The surface this nanobody covered was a stretch of helices and short loops on a tetratricopeptide repeat protein from Streptomyces, possibly one domain of a larger chain. It was largely polar, with asparagines, aspartates and an arginine scattered among exposed leucines and prolines.

The target sequence: MVLAQREHSLGNAHPHALASRNDLALAYQDAGDLDRAIPLLQTTLAERERILGDTHPHALTSRNNLALAYQDAGHLDRAIPLYQAALTQREQVLGDAHPDTVASRNNLASAVKLRLCGNQRQEPQQPA

The starting nanobody (VHH): QVQLVESGGGSVQAGGSLRLSCAASGNTFSIGVMGWFRQGPGKEREGVASIRRRGGNTYYTDSVKGRFTISQDNAKNTIYLQMNSLKPEDTAMYFCAGSQLRIPGEGSEEYIDYWGRGTQVTVSS

Modelled complex:
């Protein structure tokens, strides 16, 4: 039937391609190859937000992973807006007391602290 | 496609010990955090322990701190849960779980991307 064939085509191709790109991004991130990881993480986040929505757990996972990659690369001005967006959505969806909201708040606070210390001293800082 | 397979469950008297294992196969580098959830009779499933694969950060729920130890062998894509000083309240189906998260967190069930089938742990008085 036409609907079953269309669904089969879309399902097989689309999820496999996204999953493969995401897997590669995470492998690069784990290896510390942030120059290769970050573009793939950016693409994964954009696709998950488009397909699943901004508040879907998989989109929020991608946002947090991208924020960590920016933080590890020393791009705190890029990491902090992602942590803020994740925290705002966690508060809205899960509430202030939810453990994942608390974790998001702690992640944001750590990144802000790192940026403030780096900006004030203008010296190499040990990785956080 | 990721598959998680638990082993090591069984029956033991209170005060005893068990060691659970969970082996991951397939696209295992998608997994950033692995851990254990449990569901006791008539209870909701709850997080027990987790370990961040990179860096080894661990989390334990309060009721198991000091008694349970999570560990990993990343070369074998396997995590372990050493359960000491077992109590009847630890009786549950134990599920291996995996997440694509790379940052530390308490590991809410909704972030879990992969589930094992579970292994039963029974602790008698």

Residue numbers run sequentially along each chain and follow no antibody scheme. Nothing was measured in a lab: a computer model predicted every structure and judged every outcome.

In the starting complex, the binder's CDR3 loop reached across the site from target N22 to target D100, while CDR1 lay beside target D23 and CDR2 beside target D30. A script made each new design by editing the best one so far, called the template.

The first design carried Q100G, and its interface with the target was predicted to become much weaker. The CDR3 glutamine had hydrogen-bonded to target N22 and rested against L26, while its backbone bonded to target N65. Glycine has no side chain to reach N22 or L26, and its flexibility may also have unsettled the backbone bond. The model found no reliable placement for this variant, so the explanation is an inference from the old contacts.

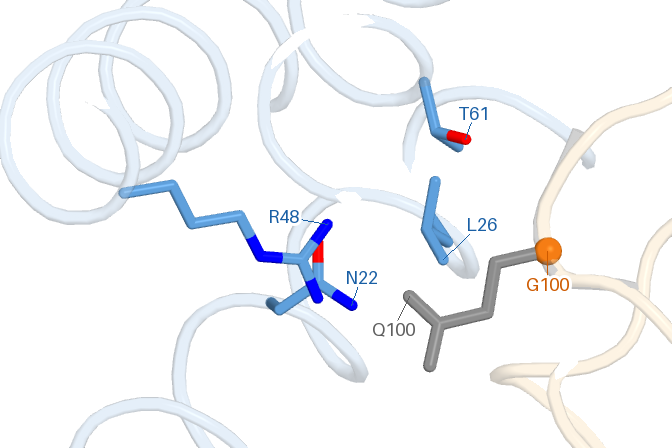
Q100G laid onto the template's pose, with the old side chain in gray, the new residue in orange and target N22, L26, R48 and T61 in blue. Each close-up shows one of several predicted models, with close polar atoms joined by dashes; the discussion ignores those that don't recur across predictions.

Given R102P, two positions along CDR3, predicted binding dropped sharply. The arginine had formed a salt bridge with target D30, lain along L26, Q29 and N65, and made a backbone hydrogen bond to N65. Proline has no positive charge, little reach and no backbone NH, and its ring restricts the shape of the loop. Any of these could explain why no convincing complex emerged.

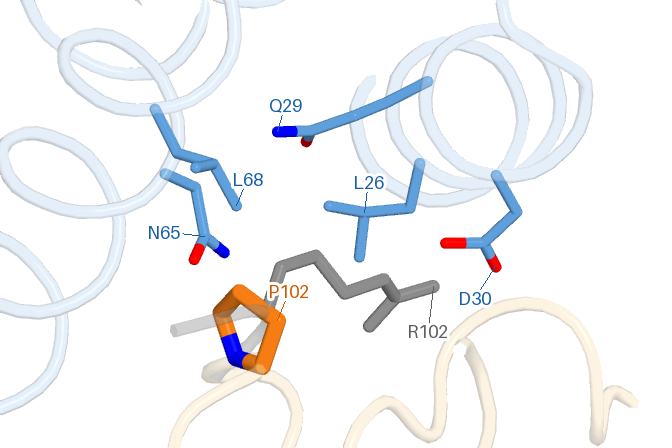
R102P overlaid on the template's pose, with target L26, Q29, D30, N65 and L68.

For I103E, the computed binding verdict was strongly unfavorable. This CDR3 isoleucine had nestled against target N64 and L68, and with glutamate the binder's position became uncertain. A carboxylate is costly to pull out of water, and a leucine surface offers nothing to balance its charge, so the spot probably suited a nonpolar side chain.

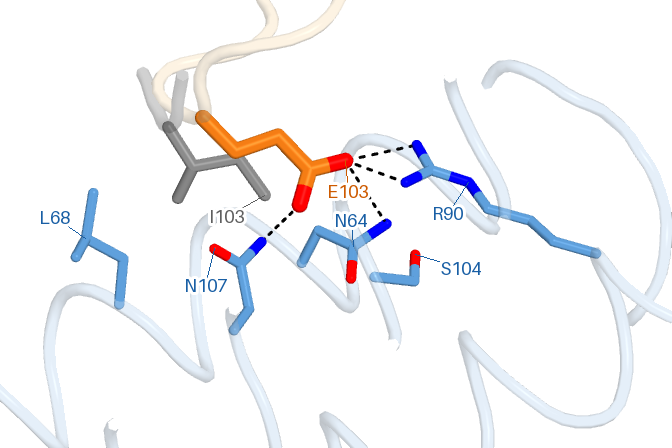
I103E among target N64, L68, R90, S104 and N107.

Under L101E/R102P, the modelled interface became far weaker. Binder L101 had leaned on target T61, next to the arginine that bridged to target D30. The pair of edits exchanged a greasy contact for an acid and removed a positive charge, leaving no dependable pose. Since R102P had been damaging alone, this design said little about L101E itself.

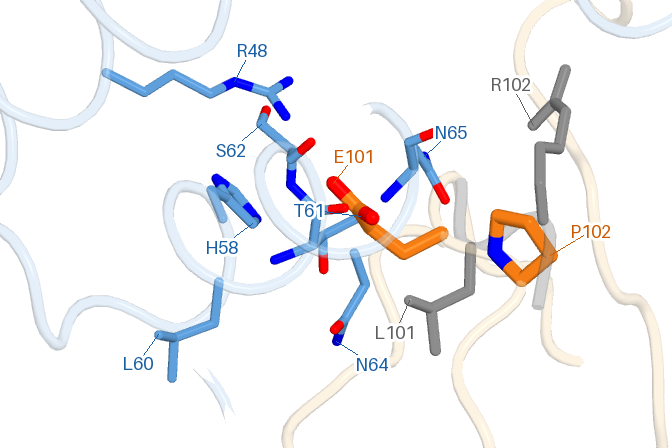
L101E/R102P placed on the template's pose, near target H58, L60, T61, N64 and N65.

With D113G, toward the end of CDR3, expected binding fell steeply. The aspartate had hydrogen-bonded to target H58, a natural partner for a carboxylate. The glycine variant could not be placed with confidence. Losing that bond may have mattered, but so may loosening the base of the loop, and the result did not distinguish the two.

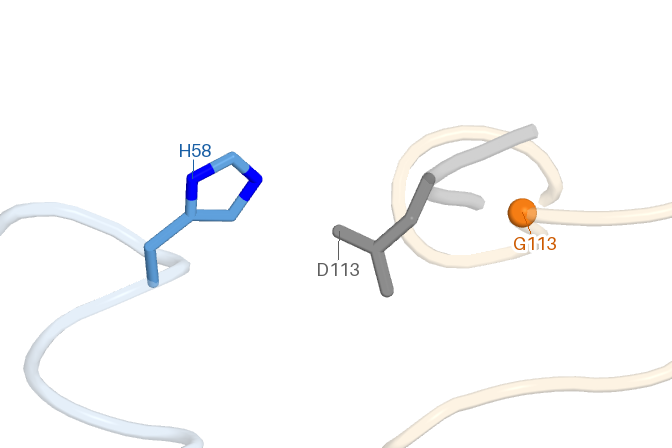
D113G beside target H58.

The predicted verdict on F29P/S30T, a pair of edits in CDR1, was favorable. The phenylalanine had lain against target D23 and A27, whereas the proline only grazed target D30. Meanwhile binder position 30 went from a serine brushing target D23 and L26 to a threonine seated against D23. Threonine's extra methyl group may have improved the fit, or proline may have steadied the loop, but neither edit was tested alone. Both were carried forward in the new template.

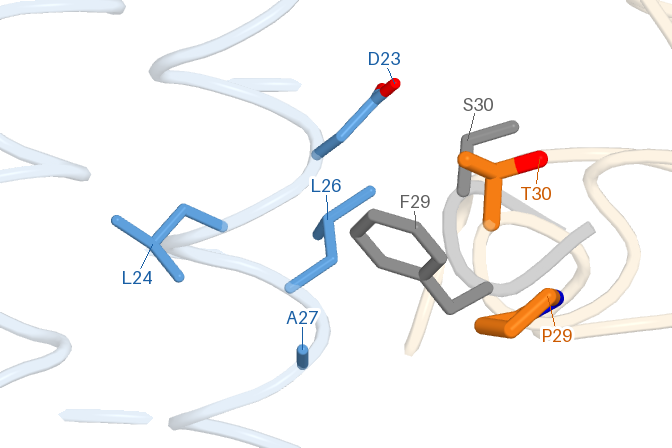
F29P/S30T with target D23, L24, L26 and A27.

On that template, G105F was predicted to make the interface much weaker. The CDR3 glycine had only skimmed target A103, and the phenylalanine variant had no trustworthy pose. So light a contact does not explain so large a loss. Perhaps there was no room for a ring, or the loop needed a backbone turn that glycine makes most easily.

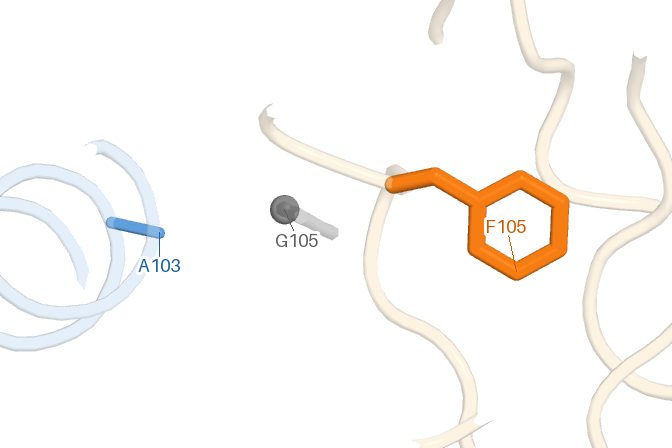
G105F laid onto the template's pose next to target A103.

Given T30S/Q100G, computed binding plunged. One edit restored the CDR1 serine in place of the threonine that sat against target D23. The other again removed the glutamine side chain serving target N22 and L26. No clear binding arrangement remained. Q100G had been enough to undo the starting design, so the cost of T30S could not be read from this pair.

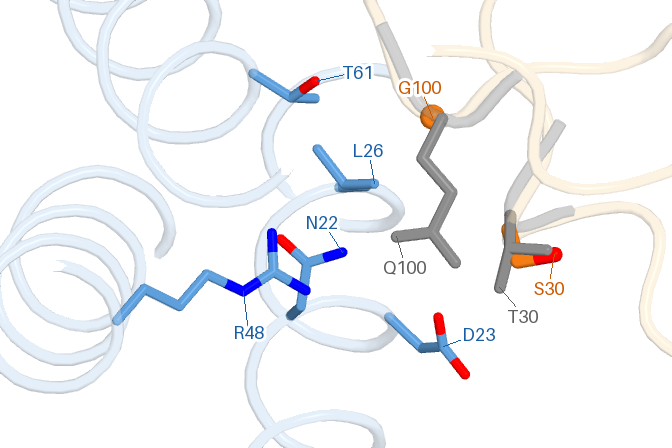
T30S/Q100G with target N22, D23, L26, R48 and T61.

R102P, now made alongside the edited CDR1, drew a strongly unfavorable prediction. In this template the arginine still paired with target D30 and still bonded to target N65 through its backbone. Proline again left the model unsure where the binder belonged, which suggested that the gain in CDR1 could not make up for disrupting this part of CDR3.

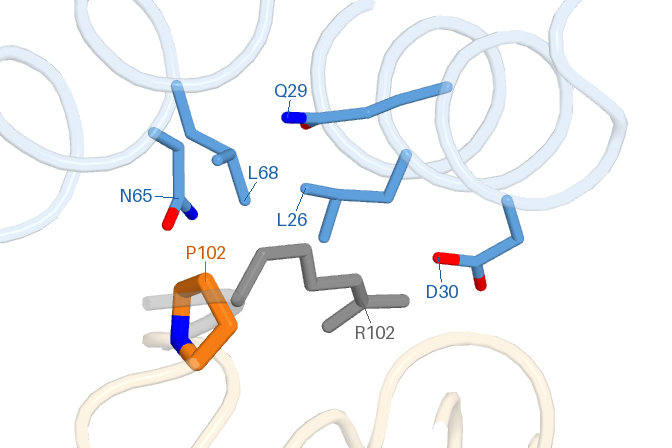
R102P superimposed on the template's pose, among target L26, Q29, D30, N65 and L68.

Under P104L, the computed interface weakened greatly. This CDR3 proline had made only glancing contact with target A103 and N107, and the leucine variant gave no reliable contacts to compare. The proline's likelier job was to hold a bend in the loop, something a larger and more flexible hydrophobic residue would do poorly.

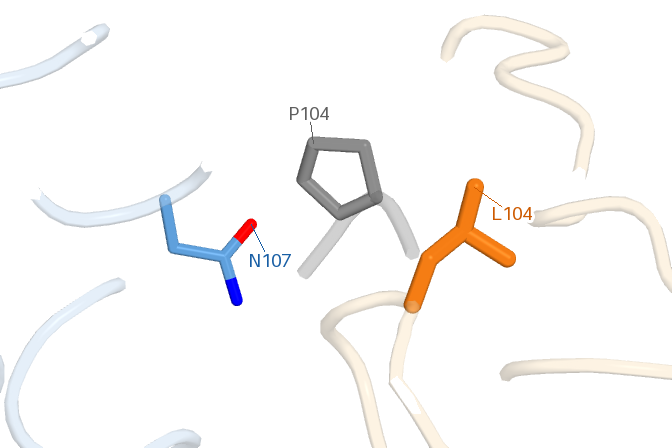
P104L near target N107.

With L101E alone, predicted binding dropped a long way. The template's leucine fitted against target T61 and N64, and glutamate yielded no credible complex. Although both target residues are polar, they also offer surface for a leucine to cover. Putting a charge there probably cost more in lost hydration than any new hydrogen bond could repay.

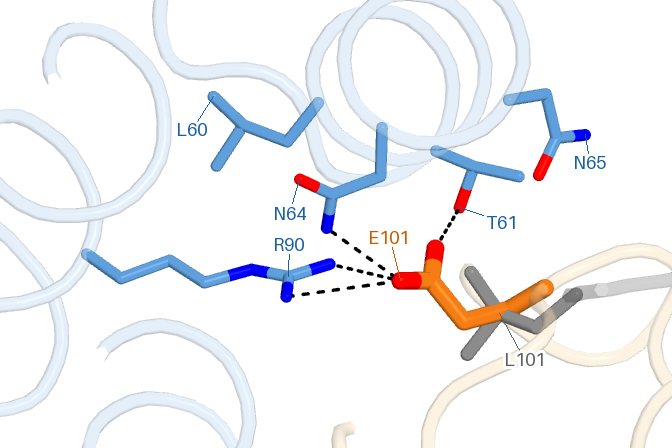
L101E among target L60, T61, N64, N65 and R90.

For R102P/P104L, the modelled verdict was heavily unfavorable. The edits effectively moved a proline two places earlier in CDR3, giving up the salt bridge to target D30 and the rigid ring near target N107. The binder had no settled position. Each edit had been harmful separately, and there was no sign that one compensated for the other.

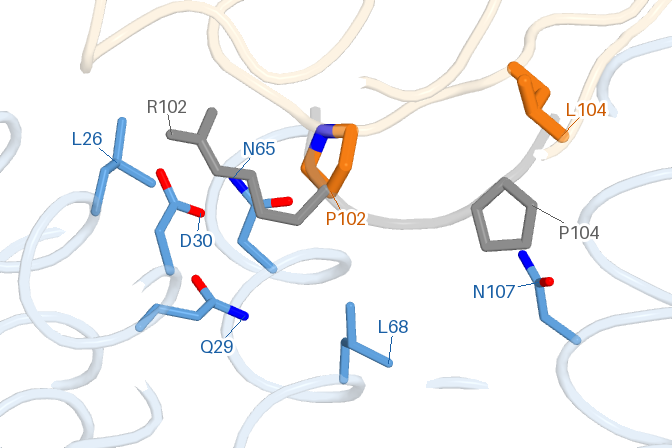
R102P/P104L on the template's pose, with target L26, Q29, D30, N65, L68 and N107.

R102P/G105F left the predicted interface far weaker. It took away the arginine lying across target L26, Q29 and N65 and added bulk where glycine had approached target A103. As with either edit alone, the model could not seat the binder convincingly. A new aromatic ring was apparently no substitute for the arginine's contacts.

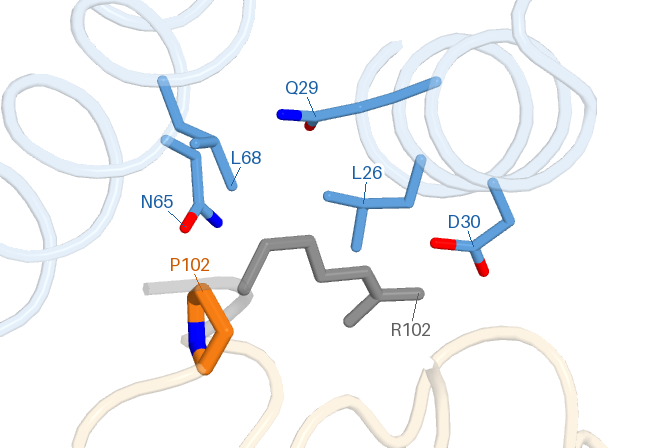
The R102P edit laid onto the template's pose, with target L26, Q29, D30, N65 and L68.

Given G105F/D113S, modelled binding fell sharply. Both original residues touched the target only lightly in this template, the glycine at A103 and the aspartate at H58. Serine can still form hydrogen bonds, but without a dependable pose there was no telling whether it did. G105F could account for the loss by itself, leaving the effect of D113S open.

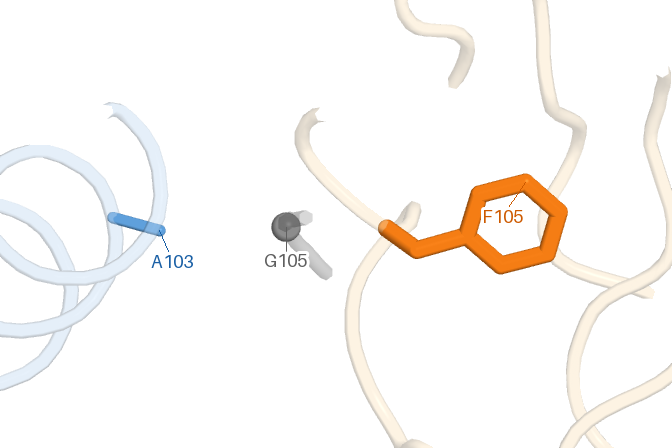
The G105F edit overlaid on the template's pose beside target A103.

The computed verdict on L101E/D113S was also strongly unfavorable. An acid replaced the leucine covering target T61 and N64, while another acid disappeared from beside target H58. The binder's net charge was unchanged, yet its placement became uncertain. That fitted the idea of a local mismatch at binder position 101, though the serine's contribution again could not be separated.

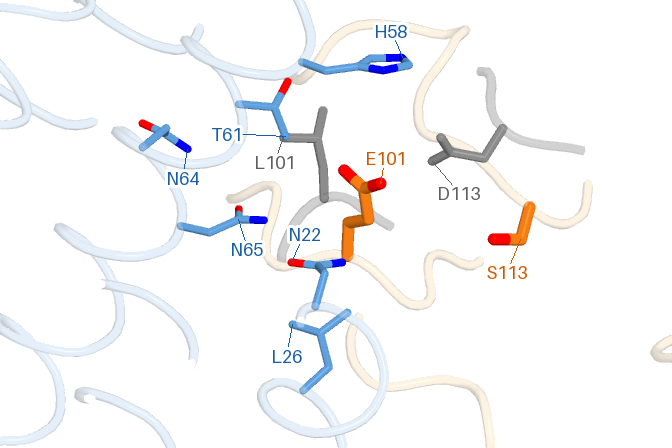
L101E/D113S with target N22, L26, H58, T61, N64 and N65.

Under L101E/R102P, repeated on the template carrying F29P/S30T, the interface was expected to become much weaker. These neighbors had together covered the target from T61 and N64 across to L26 and D30, and no convincing pose survived their replacement. Both edits had by now hurt this template individually, so either was probably sufficient.

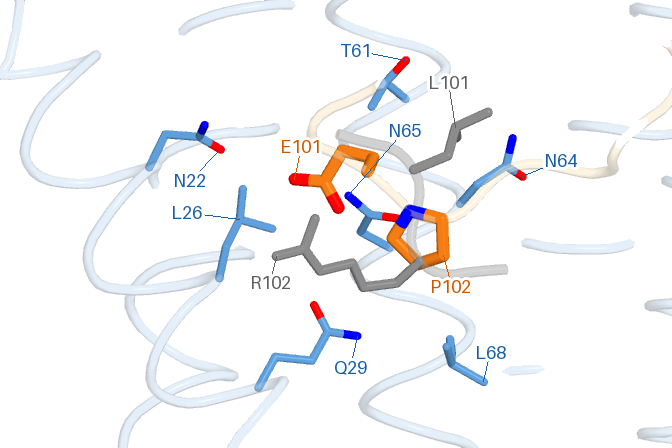
L101E/R102P placed on the template's pose, with target L26, Q29, T61, N64, N65 and L68.

With E106L in CDR3, predicted binding rose. The glutamate had pressed against target D100, putting two negative charges close together, whereas the neutral leucine merely brushed that aspartate. Relief of repulsion was therefore a likelier explanation than new hydrophobic packing. Binder E110 lost its contact with target P57, but the design still came out ahead, and E106L joined the template.

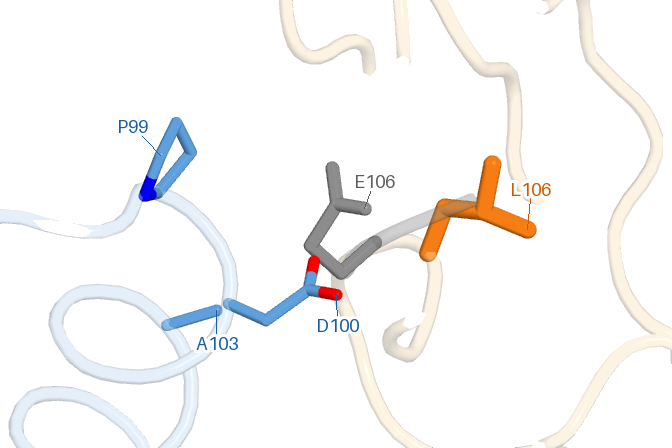
E106L beside target P99, D100 and A103.

For I103V, the predicted binding verdict was favorable. In the template the isoleucine rested on target N64, while valine, one carbon smaller, met both N64 and L68. Farther along CDR3, binder E110 regained target P57 and formed a salt bridge with R90, and binder Y111 settled against target D100. Unlike the glutamate tried here earlier, valine kept the position branched and nonpolar, and its smaller size may have let the loop sit better. The edit was kept.

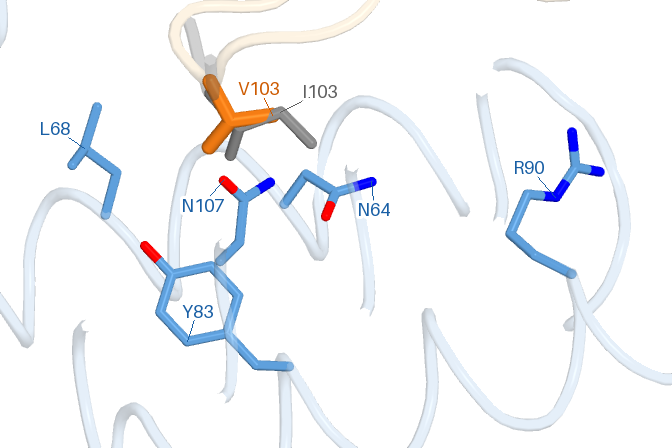
I103V among target N64, L68, Y83, R90 and N107.

The best design overall combined F29P/S30T/I103V/E106L. It was predicted to bind far better than the starting nanobody, and the model was confident in its interface.

Its sequence: QVQLVESGGGSVQAGGSLRLSCAASGNTPTIGVMGWFRQGPGKEREGVASIRRRGGNTYYTDSVKGRFTISQDNAKNTIYLQMNSLKPEDTAMYFCAGSQLRVPGLGSEEYIDYWGRGTQVTVSS

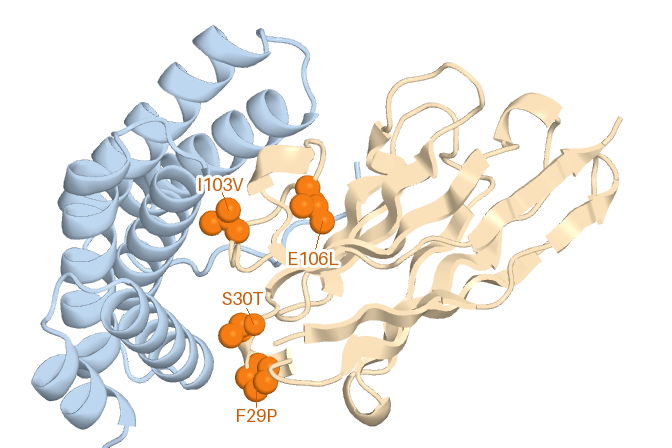
The whole final complex, with the target in pale blue, the binder in pale orange and the side chains that differ from the start as orange spheres.

Against this target, the predictions favored a binder anchored by CDR3 positions 100 to 103. That meant a glutamine at 100 to reach target N22, a leucine at 101 to cover T61 and N64, an arginine at 102 to pair with D30, and a compact nonpolar residue at 103 against N64 and L68, with valine preferred to isoleucine. The backbones of binder Q100 and R102 both bonded to target N65. Just beyond them, binder P104 and G105 were best left in place, probably for the shape they gave the loop.

Around target D100, the favored design offered neutral partners: leucine at 106, hydrogen bonds from G107 and S108, and the ring of Y111, which also lay against target L60 and R90. An acid sat comfortably at binder position 110, opposite target R90. At the edges, binder N27 and T30 met target D23, binder R54 paired with target D72, and binder Y59 rested on target P99. Of these positions only 30 and 106 were edited, and T30 earned its place jointly with P29, so the other roles rest on the modelled structure alone.

The predictions argued against glutamate at binder positions 101, 103 or 106, glycine at 100 or 113, proline at 102, and bulky replacements at 104 or 105. They favored keeping the loop's polar anchors and its likely turn, fitting modest nonpolar side chains against the target's helices, and keeping negative charge away from target D100.